# A helical minibinder on a DUF2240 family protein

The surface this binder covered on its target, a DUF2240 family protein from the Asgard group, was formed by several helices and the loops around them. It was rich in methionine and leucine, with a histidine, a tyrosine and a few charged side chains among them.

Target sequence: MILAHLFRKRGREVNIEDAVRFLSFQCRYGRPTEVRRMLTLALNHEMISREGDHIRAEFLYHQQYLAPDMATTMRVQVSNSVEPMS

Starting binder, 94 residues: GLSPEELRRFRREFRRQIRASERELRELEALPGADPALLRRFRRKLREARAYFRALFEDGSVPPSQEGEAALSIQFKIGRLQRVAADIRAAAAQ

Folding the sequences together gives this model.
């Protein structure tokens, strides 16, 4: 799962700006705006929850549900109709 | 959009994961003490994951510009199924 690496490294609750930097620049999953849209999509699917400036994992991020190579090669591309998480 | 290679890999992996979720549903339905409301939620989310899978890989109804979003949505639905399954097992164990 694309978000598992974030939560394994940073814990269950992560500051949104830190998550965007980590996913965009360390993981290289996409540009910051695309990553922000992916976070909104994850929120809409109840994979994460939001409280203030933080997101919280609502999935079992210590378990691997996809093949590792698939999780690390996935490129984030989300519709412009999905608002970027700010 | 996704490359043809990415689409083939995602189709294979997502089909495998959906088949695994279908098998898990059968186990959960046989589990003593499984909460019927949580089972209904699992069935609903499984239907949603299958619908996204058909749209992306079988119906041709997902434009190339939305293929990445569809793949992420399938991944997120499968992850939610795993959490719901854990909730069912935890509640049944009490």
């Amino acid at each position: 799962m694309i978000l598992a690496h974030l939560f394994r490294k940073r814990g269950r609750e992560v500051n949104i700006e830190d998550a965007v930097r980590f996913l965009s620049f360390q993981c290289r999953y996409g540009r910051p705006t695309e990553v922000r849209r992916m976070l909104t999509l994850a929120l809409n699917h109840e994979m994460i929850s939001r409280e203030g400036d933080h997101i919280r994992a609502e999935f079992l991020y210590h378990q691997q549900y996809l093949a590792p190579d698939m999780a690390t090669t996935m490129r984030v591309q989300v519709s412009n109709s999905v608002e970027p998480m700010s | 959009g996704l490359s043809p290679e990415e689409l083939r890999r995602f189709r294979r992996e997502f089909r495998r994961q959906i088949r695994a979720s279908e098998r898990e549903l059968r186990e959960l339905e046989a589990l003593p003490g499984a909460d019927p409301a949580l089972l209904r939620r699992f069935r609903r989310k499984l239907r949603e994951a299958r619908a996204y899978f058909r749209a992306l890989f079988e119906d041709g109804s997902v434009p190339p510009s939305q293929e990445g979003e569809a793949a992420l949505s399938i991944q997120f639905k499968i992850g939610r199924l795993q959490r719901v399954a854990a909730d069912i097992r935890a509640a049944a164990a009490q």

At the outset, the binder's third helix ran across target L41, H45, M47 and Y65. Its first helix lay along target Y65 to M74, and its second reached target H45. All structures and effects on binding described here were computed, and none was measured. At each step, a script edited the best design so far, called the parent.

## The third helix and its neighbours

The first step, Q75->F, left the modelled interface about as good as the parent's, and was not kept. On the binder's third helix, Q75 had rested against target M1 and L66 and hydrogen-bonded to the backbone of target I2. Phenylalanine gave up that bond while adding contacts with target Y65 and M74, so extra packing may have offset lost hydrogen bonding.

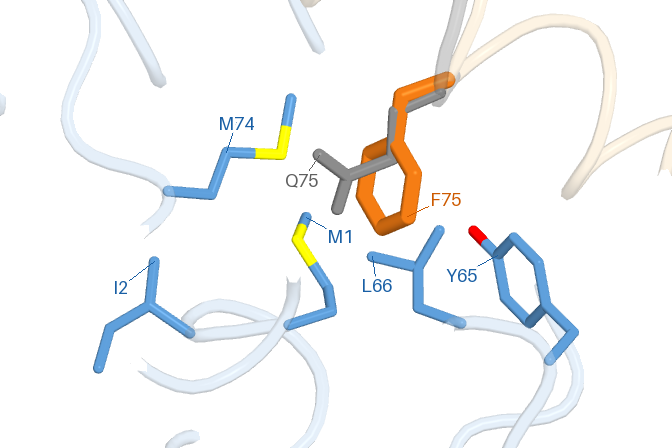
Binder Q75->F, with the old side chain in gray, the new one in orange, and target M1, I2, Y65, L66 and M74 in blue. In every panel, a dashed line is a polar contact in that particular model; a bond that most other predictions lack is treated as absent in the text.

With Q75->M and R80->D together, the modelled interface deteriorated sharply. Binder R80 had lain against target M47, formed a salt bridge with target E46 and hydrogen-bonded to the backbone of target E58. The edited binder could not be placed reliably. Repulsion between aspartate and E46 was a plausible cause, though neither edit was tested alone.

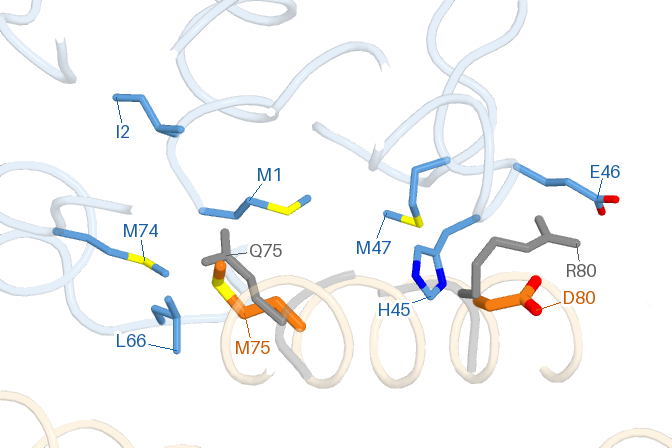
Binder Q75->M and R80->D with target M1, I2, H45, E46, M47, L66 and M74.

Pairing F14->I on the first helix with A71->Y on the third made no appreciable difference to the modelled interface, and the parent stayed. Isoleucine lost phenylalanine's contact with target M70, while tyrosine settled against target M74, which alanine had only grazed. The two effects may have cancelled.

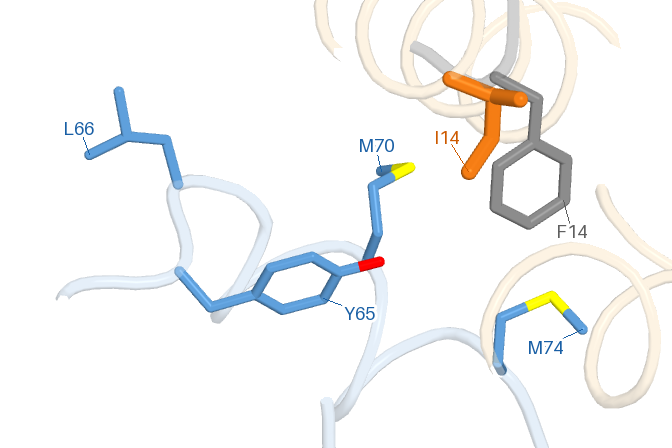
Binder F14->I beside target Y65, L66, M70 and M74.

After L72->S, the modelled interface deteriorated. This third-helix leucine had nestled among target I2, L41 and M74, whereas serine scarcely reached the last two. A small polar side chain probably left this greasy patch poorly covered.

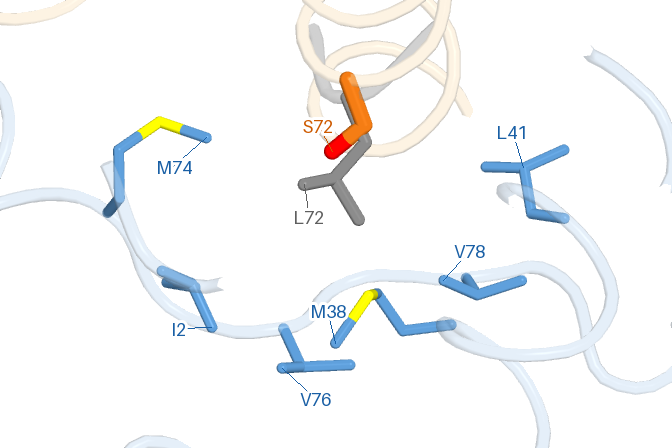
Binder L72->S among target I2, M38, L41, M74, V76 and V78.

The next step combined E69->Q with F76->I, and the modelled interface deteriorated severely. Binder E69 had hydrogen-bonded to the target backbone at Q77 and S79, while binder F76 had filled a pocket that included target M38, L41, A42, H45 and M47. No dependable arrangement of the complex emerged. I would suspect the loss of the aromatic ring, but the pair could not establish that.

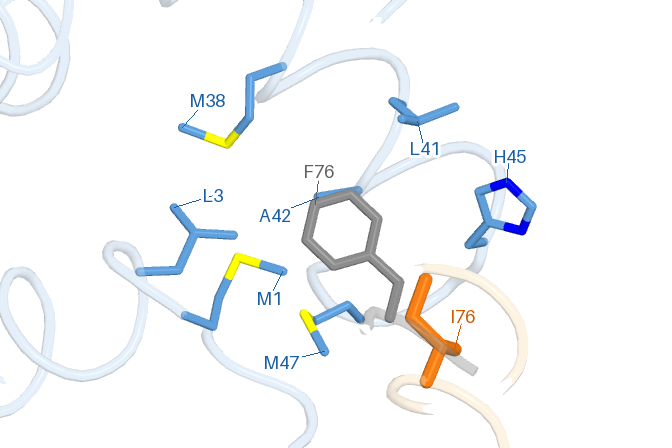
Binder F76->I with target M1, L3, M38, L41, A42, H45 and M47.

## Around target H45, M47 and Y65

G79->A improved the modelled interface and became part of the parent. Glycine, on the third helix, had hardly met target M47, but alanine's methyl group fitted against target M47, F59 and Y65. Filling a small hydrophobic gap, perhaps helped by alanine's preference for helices, apparently outweighed the loss of binder Q75's hydrogen bond.

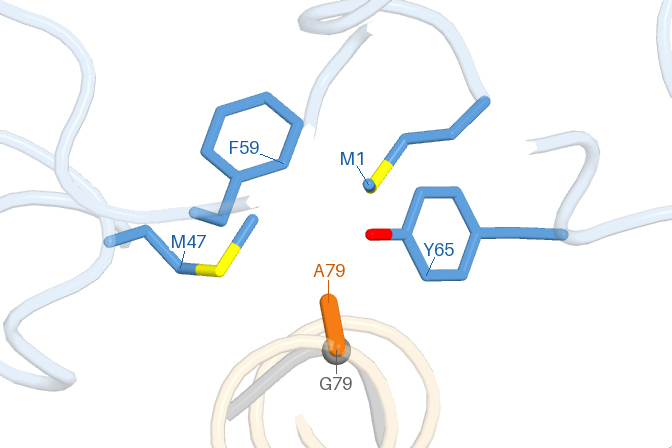
Binder G79->A facing target M1, M47, F59 and Y65.

One residue along, R80->Y caused the modelled interface to deteriorate. Tyrosine still leaned on target E46, but lacked arginine's salt bridge, its backbone hydrogen bond and its contact with target M47. Any of those losses could have mattered.

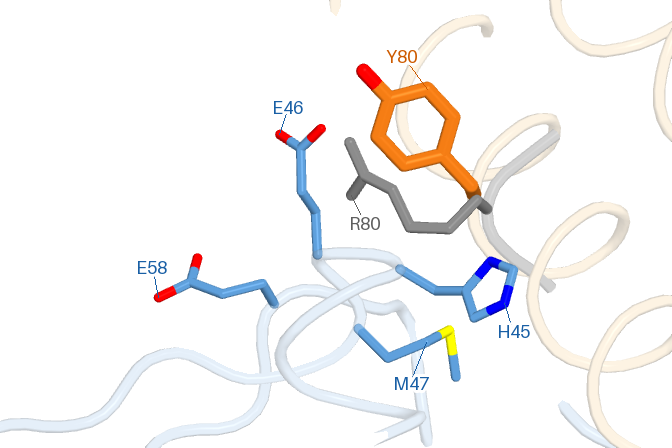
Binder R80->Y near target H45, E46, M47 and E58.

With Q82->N, the modelled interface held about level, and the edit was not adopted. Glutamine, late in the third helix, had lain against target Y65, while the shorter asparagine only brushed target L60, Q63 and Y65. Glutamine's contact therefore seemed to be worth little.

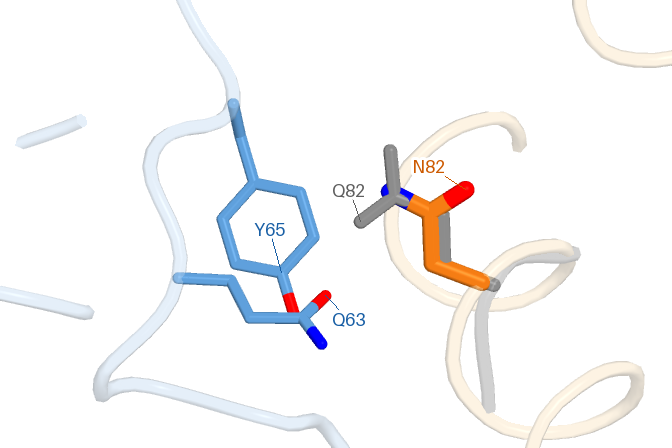
Binder Q82->N beside target Q63 and Y65.

When S73->Y and K77->Q were made together, the modelled interface deteriorated greatly. Both third-helix residues had touched target H45, with serine also forming a hydrogen bond. Tyrosine kept the contact without the bond, and glutamine fell almost out of reach. Salt bridges from binder R9 to target D69 and from binder K45 to target E46 also vanished, suggesting that the pair disturbed how the whole binder sat.

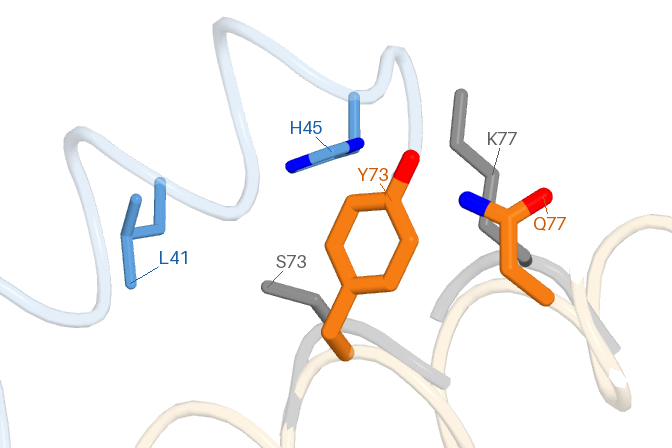
Binder S73->Y and K77->Q with target L41 and H45.

The combination of Y52->L and R80->V improved the modelled interface, and both edits were carried forward. On the second helix, leucine gave up tyrosine's contact with target H45. Valine shed arginine's polar interactions but stayed against target M47. Meanwhile, binder R41 took up a salt bridge with target E46, and binder K77 gained a hydrogen bond to target H45. Arginine at position 80 was thus dispensable here, though the gain could not be assigned to either edit.

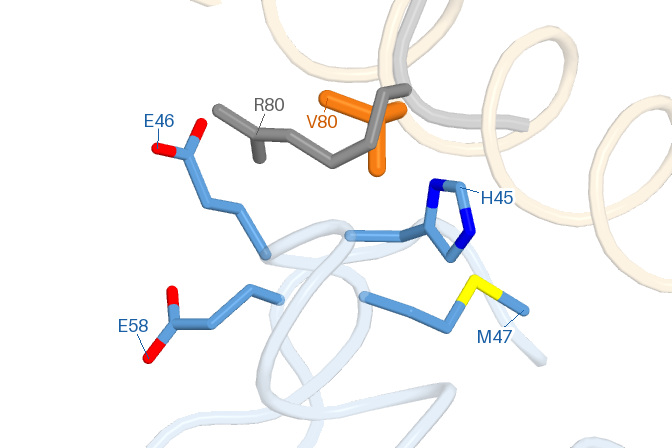
Binder R80->V near target H45, E46, M47 and E58.

## The rim of the interface

E6->T, early in the first helix, improved the modelled interface and was kept. Glutamate had rested on target T73, which threonine only skimmed. The contacts did not explain this gain.

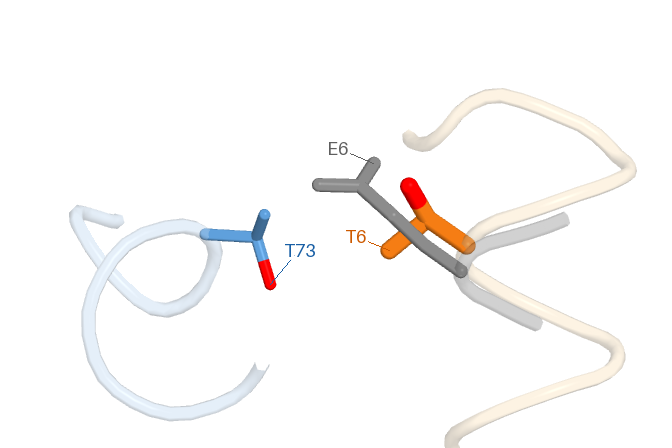
Binder E6->T next to target T73.

Next came K45->I with Q82->V, which improved the modelled interface and gave a new parent. On the second helix, isoleucine lost lysine's hydrogen bond to the backbone of target H45 and its salt bridge with target E46, although binder R44 now paired with that glutamate. Valine lay against target Y65 as glutamine had, offering the ring a wholly nonpolar partner. This step alone could not separate the two contributions.

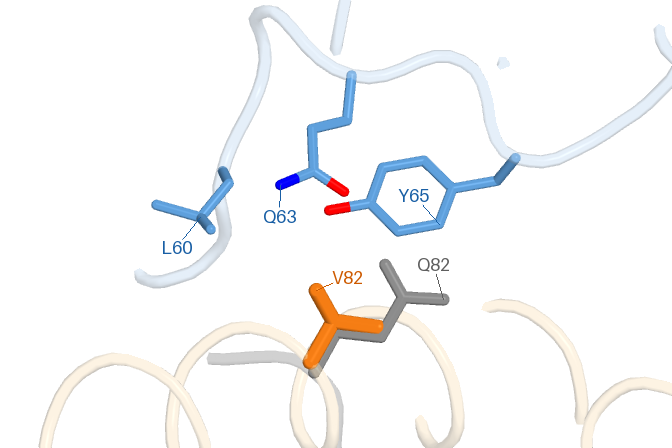
Binder Q82->V with target L60, Q63 and Y65.

## The central face of the third helix

With L72->M and A79->W, the modelled interface deteriorated markedly. Leucine had touched target L41, and methionine added target H45, M74 and Q77. Tryptophan kept alanine's contact with target M47 but left F59 and Y65 for target M1, Q64, L66 and M74. Binder Q17 also lost its hydrogen bond to the backbone of target Y65. The broader contacts may have reflected a binder pushed out of position by a ring too large for the gap, though methionine could have shared the blame.

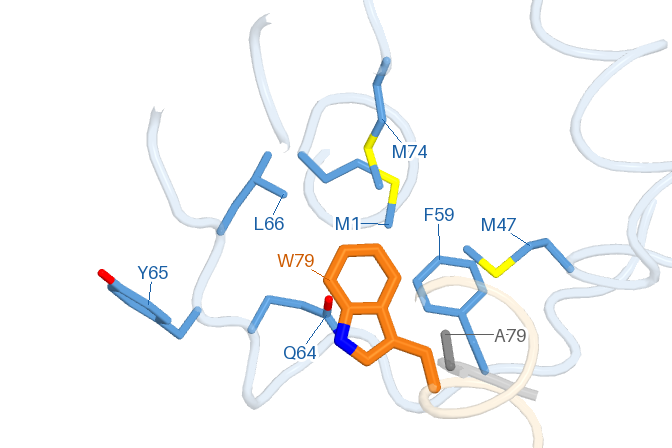
Binder A79->W among target M1, M47, F59, Q64, Y65, L66 and M74.

The single edit V80->S made the modelled interface deteriorate steeply. Serine barely reached target M47, where valine had sat snugly, and the salt bridge from binder R44 to target E46 disappeared. New hydrogen bonds elsewhere did not compensate. Nonpolar contact with M47 seemed the common thread at this position, since arginine and valine supplied it, while tyrosine and serine did not.

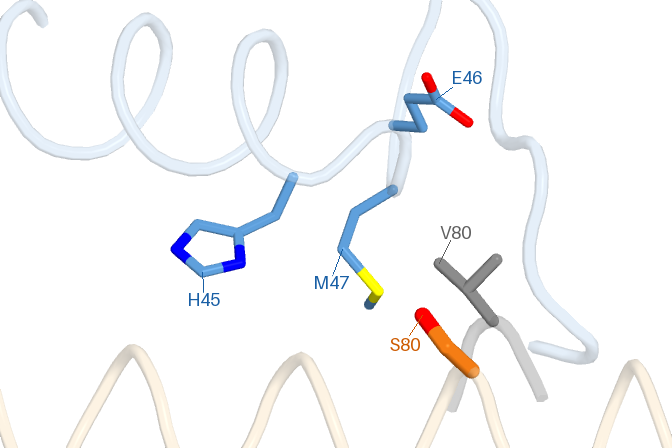
Binder V80->S beside target H45, E46 and M47.

## The binder's N-terminal loop

L2->F improved the modelled interface and joined the parent. Leucine had made no lasting contact with the target, whereas phenylalanine reached target T73 and V76. Binder F14 and A71 also came to rest on target M74. The larger ring probably extended the hydrophobic interface and helped seat the neighbouring helices.

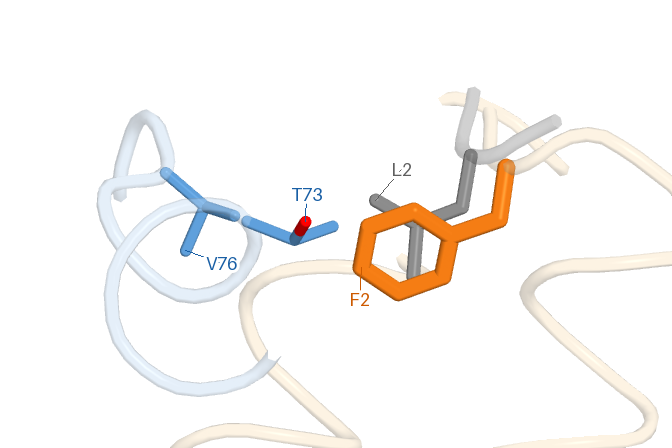
Binder L2->F with target T73 and V76.

## The target loop around Y65

On reversing an earlier edit with V82->Q, the modelled interface deteriorated. Glutamine lost valine's contact with target Y65 and only grazed target L60 and Q64, while binder F14 and A71 slipped off target M74. This isolated a benefit of valine in this parent, plausibly from its compact hydrocarbon surface meeting the tyrosine.

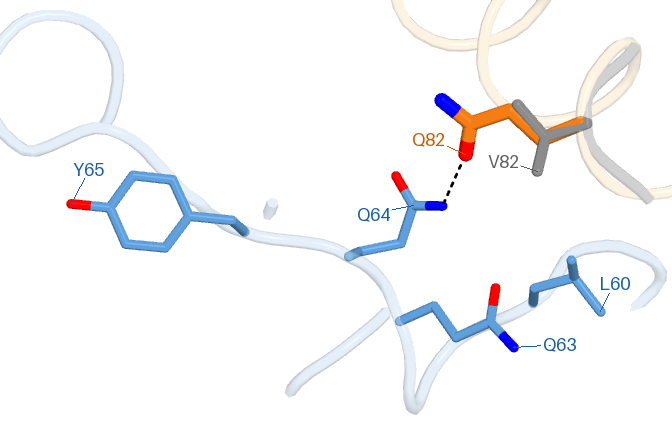
Binder V82->Q near target L60, Q63, Q64 and Y65.

A79->N together with V82->Q likewise made the modelled interface deteriorate. Asparagine retained alanine's contact with target M47, but both positions lost target Y65, as did the hydrogen bond from binder Q17. Polar amides seemed ill suited to this patch, although V82->Q had been harmful alone, so asparagine's own effect remained uncertain.

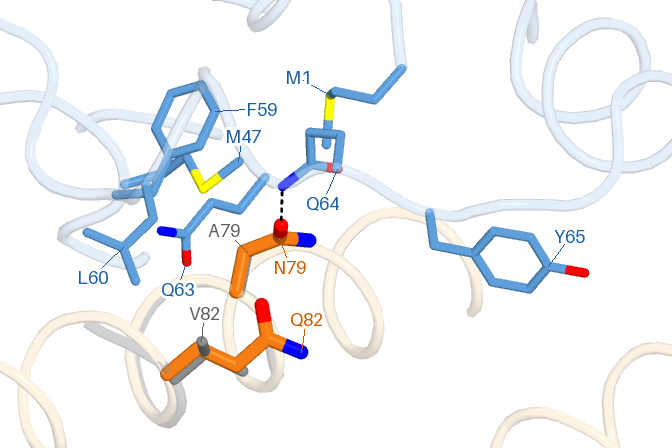
Binder A79->N and V82->Q with target M1, M47, F59, L60, Q63, Q64 and Y65.

## The interface as a whole

The best design carried L2->F, E6->T, K45->I, Y52->L, G79->A, R80->V and Q82->V. Its modelled interface was greatly improved over the start and was predicted with confidence.

Final binder: GFSPETLRRFRREFRRQIRASERELRELEALPGADPALLRRFRRILREARALFRALFEDGSVPPSQEGEAALSIQFKIAVLVRVAADIRAAAAQ

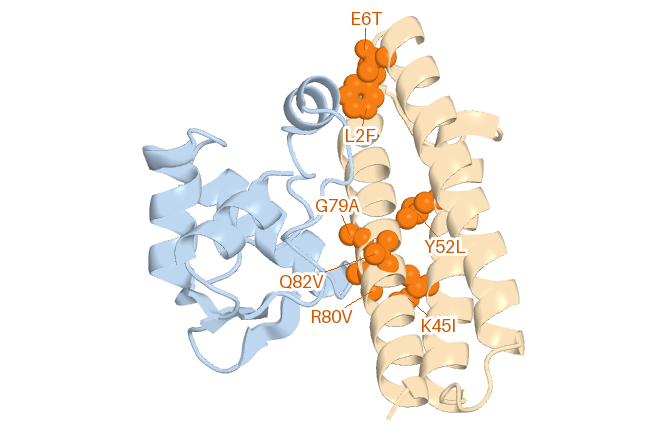
The final complex, with the target in pale blue, the binder in pale orange, and side chains that differ from the start as orange spheres.

The predictions favored a binder whose third helix presented a closely fitted hydrophobic face. At its centre, F76 occupied the pocket around target M38, L41, A42 and M47, and L72 covered target L41 and M74. Further along, compact nonpolar side chains did best: alanine at 79 between target M47 and Y65, valine at 80 on M47, and valine at 82 on Y65. Phenylalanine at binder position 2 extended this surface, alongside binder F10 and F14 on target M74.

The favored design also kept polar partners around that core, with binder S73 and K77 bonding to target H45, binder R41 and R44 to target E46, binder R9 to target D69, and binder Q17 and E69 to the target backbone. The predictions argued directly against serine at binder position 72 or 80, tyrosine at 80, and glutamine in place of valine at 82. Less certainly, because these edits came in pairs, they discouraged losing the ring at 76, putting bulky aromatics at 73 or 79, and placing an acid at 80 beside target E46.